The site on this target, an MSMEG_0570 family nitrogen starvation response protein from an unclassified Dyadobacter, poses a problem of mixed chemistry. Its strands expose small nonpolar side chains, mostly valines, interspersed with glutamines, serines and charged groups. A binder has to cover the greasy parts while accommodating the polar ones.

The target sequence is MPETYLKVQLPNDREEVIYSPSTIIKQYFEQASVMSLDDFQNNCSQALHHASNRVYERFGYECTSAMGELARVNGLVERIRKEAAEGARLEVVIVSMSE

The starting design, a 63-residue minibinder, is SDWRELFEKLADEFFKDNPIEPGTIREFLRYLKNHEEFKKLKEGMDGDEKEEFYKLFISRFMD

Co-folded model of the target and the binder:
Amino acid sequence: MPETYLKVQLPNDREEVIYSPSTIIKQYFEQASVMSLDDFQNNCSQALHHASNRVYERFGYECTSAMGELARVNGLVERIRKEAAEGARLEVVIVSMSE
Amino acid sequence: SDWRELFEKLADEFFKDNPIEPGTIREFLRYLKNHEEFKKLKEGMDGDEKEEFYKLFISRFMD
């Protein structure tokens, strides 16, 4: 199964690369788009759970790297929320998805 | 095509007084998302046009 690397620009203008063990993540994002931080987090959760389930269905083992990546994303998002100014518009730019 | 012409027009006007940088790119993408005429044109894009749009975005903003 081809792996996918999702490049994003977070609200604090830092670039991050999110790993997925499956190309299924492409169904949850559009390149050259912007989305809210909440939608980004929700879509990451759905995408990485879906990818982990695909690995389990095909190979019979849990994909700890997908769930680890989701935990990392959740931490990043929570830090951004905690540090955000009141009323700040928190949005993520979806830059690219590559294999 | 109509979307390419509109995109270039909107980008030229938006970045006329703003430098191209992460924050203004994000603001521009938000602006495009809420721009009714461009939104309708984007909804009508086929797969080749979507790829062309992505390449134009990268060429203009990320290179």

The binder meets the target mainly through helices 2 and 4. Each design is made from the best one so far, the reference, and is compared with it. All structures and effects on binding come from a structure prediction model's assessment of the interface, and none is measured.

The first design carries G23D, which is predicted to be harmful. The binder's Gly23, in helix 2, only grazes the target's Asp13, and an aspartate there sets one carboxylate beside another. The repulsion probably outweighs a new hydrogen bond from the binder's Arg26 to the backbone of target Leu10.

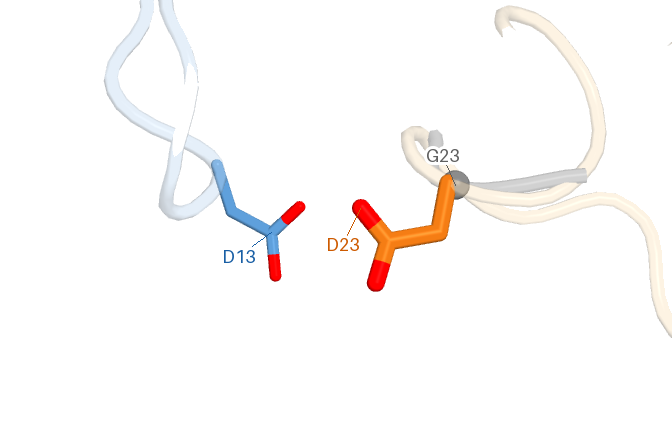
G23D near the target's Asp13, with the old side chain in gray, the new one in orange and target residues in blue. In every panel, a dashed line is a polar contact in that particular model; the description keeps to bonds found in a majority of the models.

R30N is predicted to be harmless, with no real gain either. The binder's Arg30 has a mixed environment, forming a salt bridge with target Glu91 while lying against the like-charged Arg89. Asparagine sheds the repulsion and keeps a hydrogen bond to Glu91, although binder Arg26 loses its packing there and binder Lys33 its hydrogen bond to the backbone of target Val34. Gains and losses seem to cancel, and the reference stays.

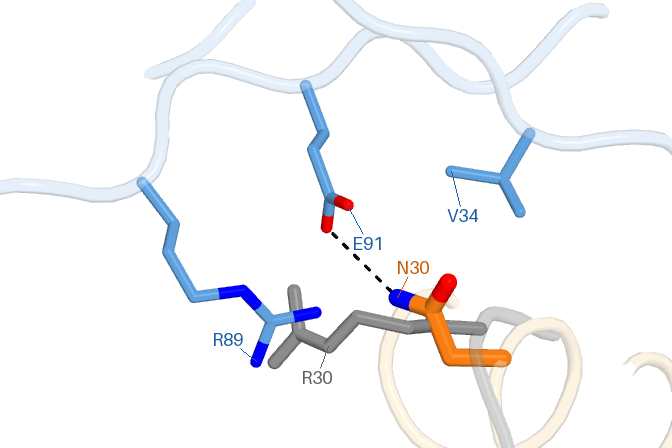
R30N with the target's Val34, Arg89 and Glu91.

Combining R26E, R30M, Y54E and I58A is predicted to be very harmful, and the model cannot place this binder with confidence. In the reference, binder Arg26 pairs with target Asp13 and lies across Glu91 and Val93, so a glutamate would bring negative charge between two acids. That is a plausible cause, but the design also removes the Arg30 salt bridge and two nonpolar side chains of helix 4.

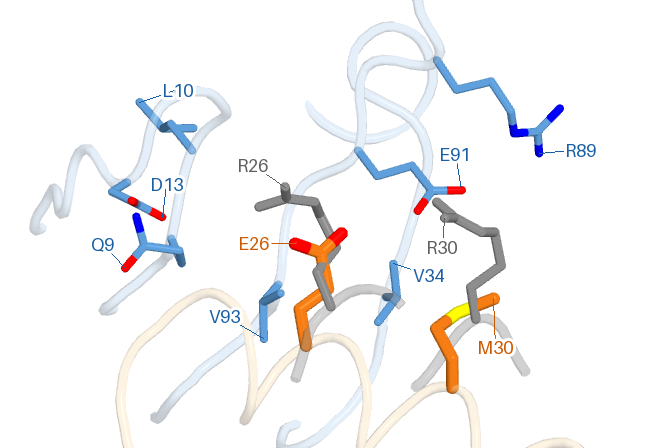
R26E and R30M with target residues including Asp13, Arg89, Glu91 and Val93.

For L29M, Y54R, F57Y and M62W together, the prediction is severe harm, with no reliable docking. The binder's Leu29 normally nestles among target Ala32, Ser33, Val34 and Val93, while its Tyr54 rests on Gln31 and Ser96, Phe57 on Ala32, and Met62 on Val95. Altering shape or polarity at all these sites may spoil the fit, though no single mutation can be blamed.

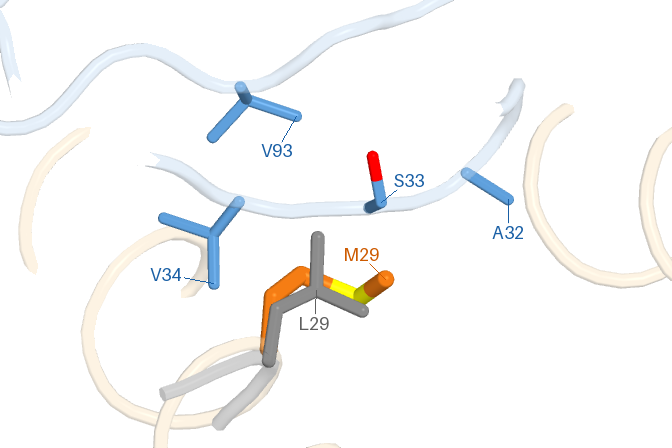
L29M with the target's Ala32, Ser33, Val34 and Val93.

P22R comes out as harmful in the prediction. The binder's Pro22, early in helix 2, sits against target Asp13. Arginine appears to offer more, packing against Gln9, hydrogen bonding to the Asp13 backbone and forming a salt bridge with Glu15. These contacts do not explain the loss. Perhaps proline's rigidity is worth more than exposed polar interactions that must compete with water.

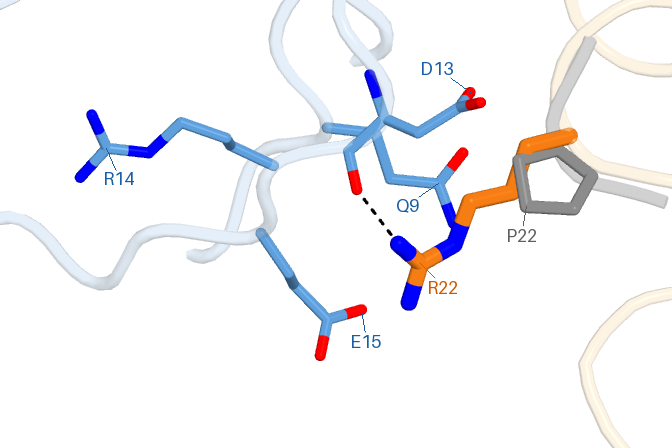
P22R with the target's Gln9, Asp13, Arg14 and Glu15.

A design with P22I, R26E, F53Y and F57I is predicted to suffer great harm and finds no dependable binding mode. It repeats the charge reversal at binder position 26, but also replaces the proline and both phenylalanines that cover target Ala32, so their effects cannot be separated.

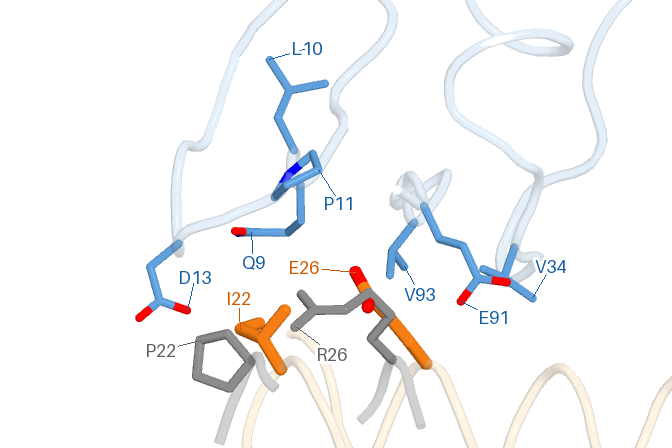
R26E and P22I with target residues including Asp13, Glu91 and Val93.

Y54V, in helix 4, is predicted to be helpful and becomes the reference. The binder's tyrosine spans target Gln31 and Ser96, whereas valine keeps only Gln31, and binder Lys33 also loses its hydrogen bond to the target backbone. The contacts alone do not account for the gain. One possibility is that a compact side chain lets the helix settle more comfortably than the bulky ring does.

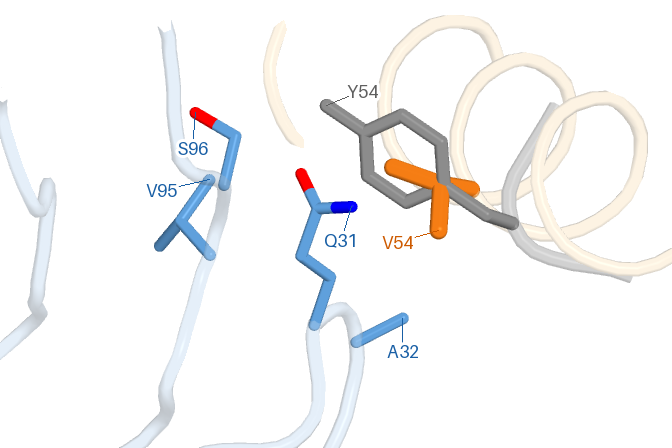
Y54V with the target's Gln31, Ala32, Val95 and Ser96.

With E27Q, the model predicts a harmful effect. Neither glutamate nor glutamine at this helix 2 position makes a lasting contact with the target, so any explanation is indirect. The negative charge may help balance the binder's neighboring arginines or the target's Arg89.

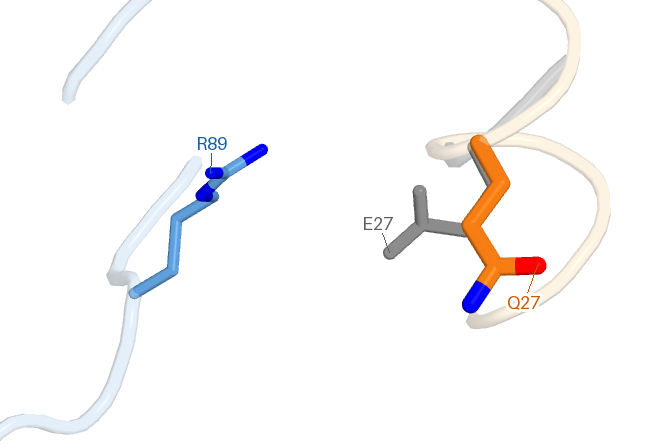
E27Q with the target's Arg89.

I58D is predicted to do a great deal of harm. The binder's Ile58, in helix 4, lies just within reach of target Val95 and Ser96, while the aspartate leaves them and only brushes Gln31. Binder Lys33 regains its backbone hydrogen bond, to little avail. A carboxylate is costly to strip of water, which probably makes it a poor neighbor for this nonpolar patch.

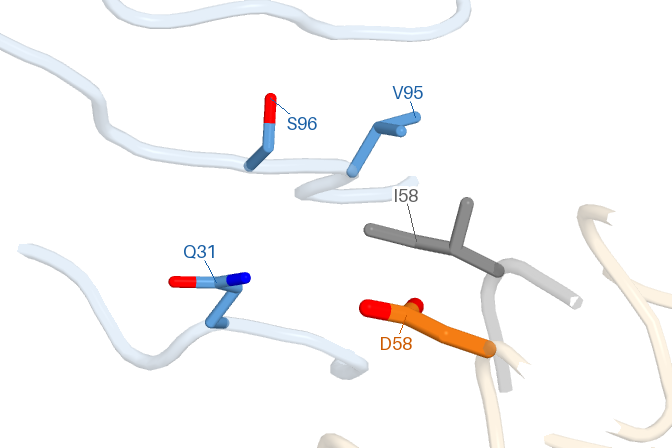
I58D with the target's Gln31, Val95 and Ser96.

Taken together, R26K, E27N, R30A and F57S are predicted to be harmful, and the binder shifts on the target. Its Lys26 now lies against target Val34 and makes no salt bridge with Asp13, while Asn27, Ala30 and Ser57 have no stable partners. Binder Pro22 leaves Asp13, and Leu29 slips off Val34 and Val93. In the new position, binder Glu51 reaches target Lys7, Val95 and Ser96, apparently too little to compensate for the weakened hold of helix 2.

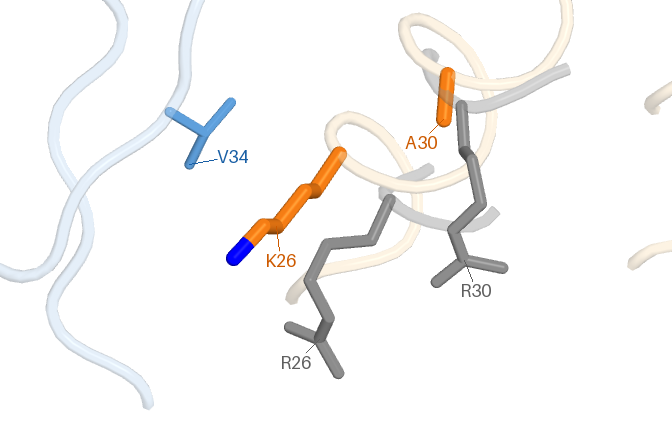
R26K and R30A with the target's Val34, the old binder overlaid on the new pose.

The set R26Y, E27D, F53V and I58V is very harmful by prediction, leaving the binder's position uncertain. Tyrosine cannot supply the charge that binder Arg26 offers target Asp13, and the two valines put less nonpolar surface opposite Ala32 and Val95. Any of these could contribute.

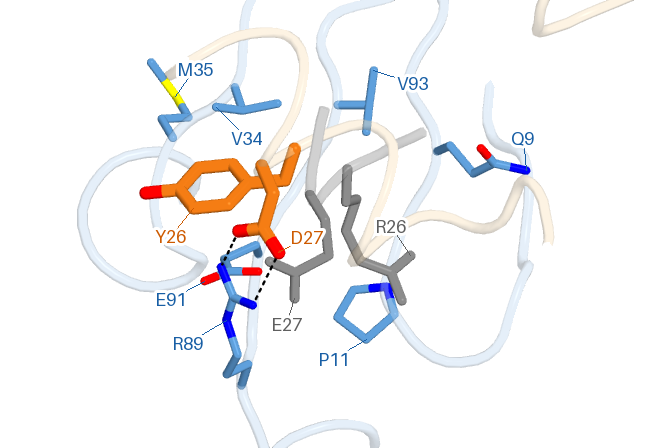
R26Y and E27D with target residues including Arg89, Glu91 and Val93.

Severe harm is also predicted for R26N, E27Y, L29A and M62E, which give no credible complex. Besides removing the binder's Arg26, this design cuts Leu29 back to a methyl group and puts an acid where Met62 covers target Val95. It probably loses electrostatic and hydrophobic complementarity at once.

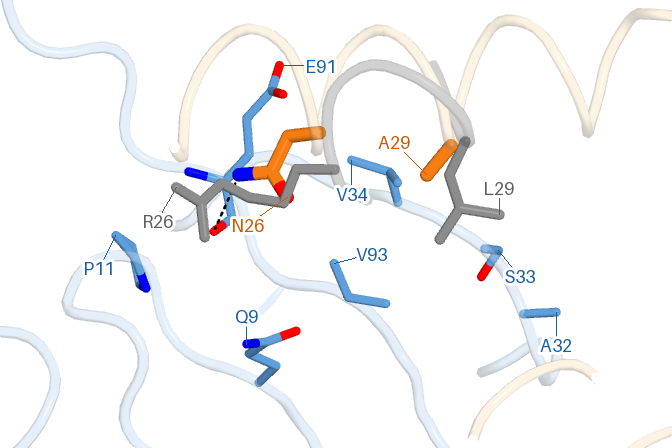
R26N and L29A with target residues including Ala32, Val34, Glu91 and Val93.

R26Y on its own is predicted to be very harmful, and this one mutation is enough to abolish confident docking. The binder's arginine does two jobs, laying its long side chain over target Glu91 and Val93 and presenting a positive charge to Asp13. A rigid, neutral ring presumably cannot do both. This fits the poor showing of every earlier design that replaces Arg26, although those all carry other mutations too.

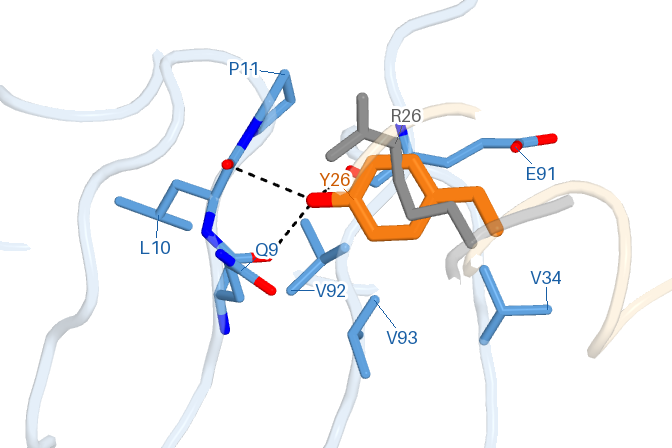
R26Y with target residues including Val34, Glu91 and Val93.

The combination of L29H, R30Q, V54E and F57M brings a strongly harmful prediction, again without a trustworthy pose. Binder Arg26 is still present, so it is not sufficient by itself. A polar histidine in place of Leu29, against target Val34 and Val93, is a reasonable suspect, but so are the acid facing Gln31 and the loss of the ring over Ala32.

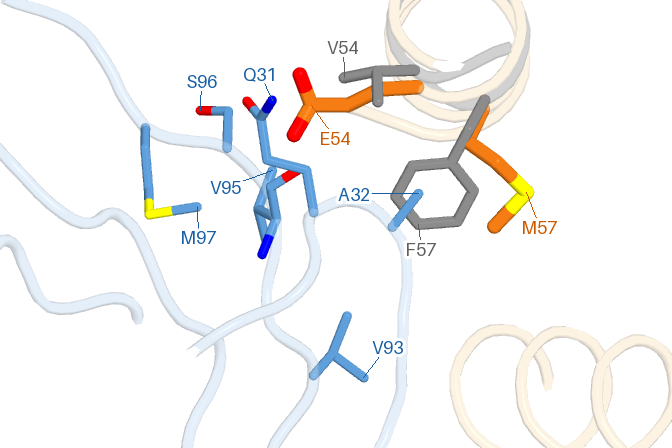
V54E and F57M with target residues including Gln31, Ala32 and Val95, the variant overlaid on the earlier design's pose.

K33R is harmless in the model, leaving predicted binding about where it was. The binder's Lys33, in helix 2, has only a glancing contact with target Val34. Arginine hydrogen bonds to that residue's backbone and adds a salt bridge to Glu91. Since Glu91 already pairs with binder Arg30, another positive partner may add little. The mutation is not kept.

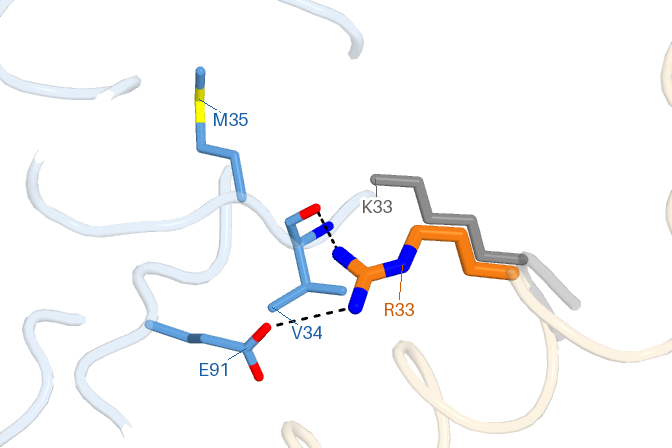
K33R with the target's Val34, Met35 and Glu91.

At the binder's C-terminal tail, M62Y is predicted to be helpful. Methionine rests on target Val95. Tyrosine preserves that contact and extends to Gln9, packing against it and forming a hydrogen bond. A nonpolar ring with a polar tip seems well matched to a spot where valine adjoins glutamine, and this design becomes the reference.

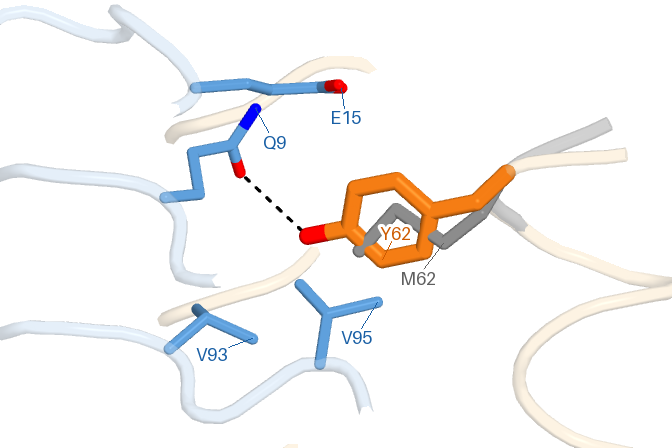
M62Y with the target's Gln9, Glu15, Val93 and Val95.

D2E, K33Q, K39R and I58L are jointly predicted to be helpful, and all are carried forward. Binder positions 2 and 39, in helices 1 and 3, stay clear of the target before and after. Gln33 hydrogen bonds to the backbone of target Val34, and Leu58 packs properly against Val95 and Ser96, which isoleucine only skims, while binder Phe57 gives up a contact with Val95. The closer fit of leucine is an attractive explanation, since arginine makes the same backbone bond at position 33 without benefit, but none of these mutations is tested alone.

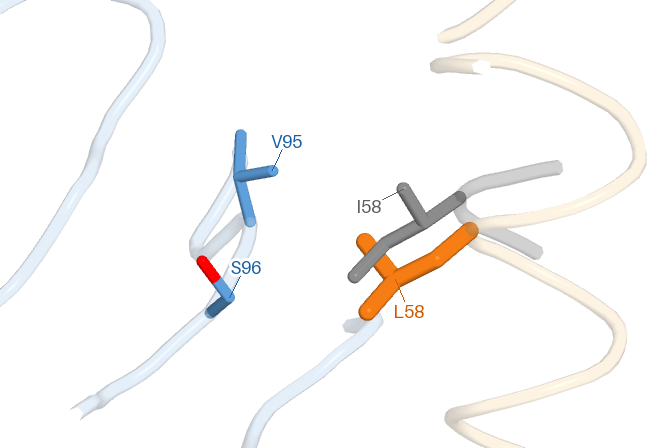
I58L with the target's Val95 and Ser96.

That design is the best of the run. It differs from the start by D2E, K33Q, K39R, Y54V, I58L and M62Y, and is predicted to bind far better, with a confidently modelled interface.

Its sequence is SEWRELFEKLADEFFKDNPIEPGTIREFLRYLQNHEEFRKLKEGMDGDEKEEFVKLFLSRFYD

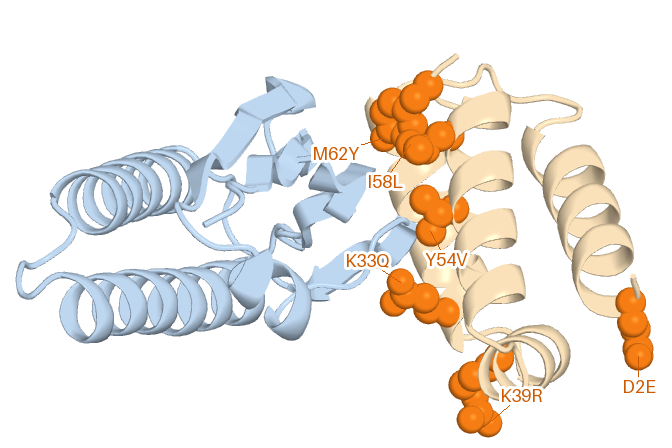
The final complex, with the target in pale blue, the binder in pale orange and the side chains that differ from the start as orange spheres.

For this target, the predictions favor a binder that keeps Arg26 reaching to the target's Asp13 and lying across Glu91 and Val93. Beside it, Leu29 covers the target's Ala32 to Val34 and Val93, and Phe53 and Phe57 cover Ala32, although these nonpolar residues are only ever changed in groups. On helix 4 and the tail, the model prefers a compact valine at 54 against target Gln31, a nonpolar residue such as leucine at 58 against Val95, and a tyrosine at 62 that bridges Val95 and Gln9. Binder positions 30 and 33 accept other polar side chains, proline at 22 and glutamate at 27 fare better than their single replacements, and binder Lys42 retains an untested salt bridge to target Glu30.

The predictions argue against replacing Arg26, placing an acid at binder position 23 beside target Asp13 or at 58 by the nonpolar patch, and changing several core contacts at once. They also give little reason to pursue extra salt bridges at the rim, which bring no predicted gain at binder positions 22 or 33.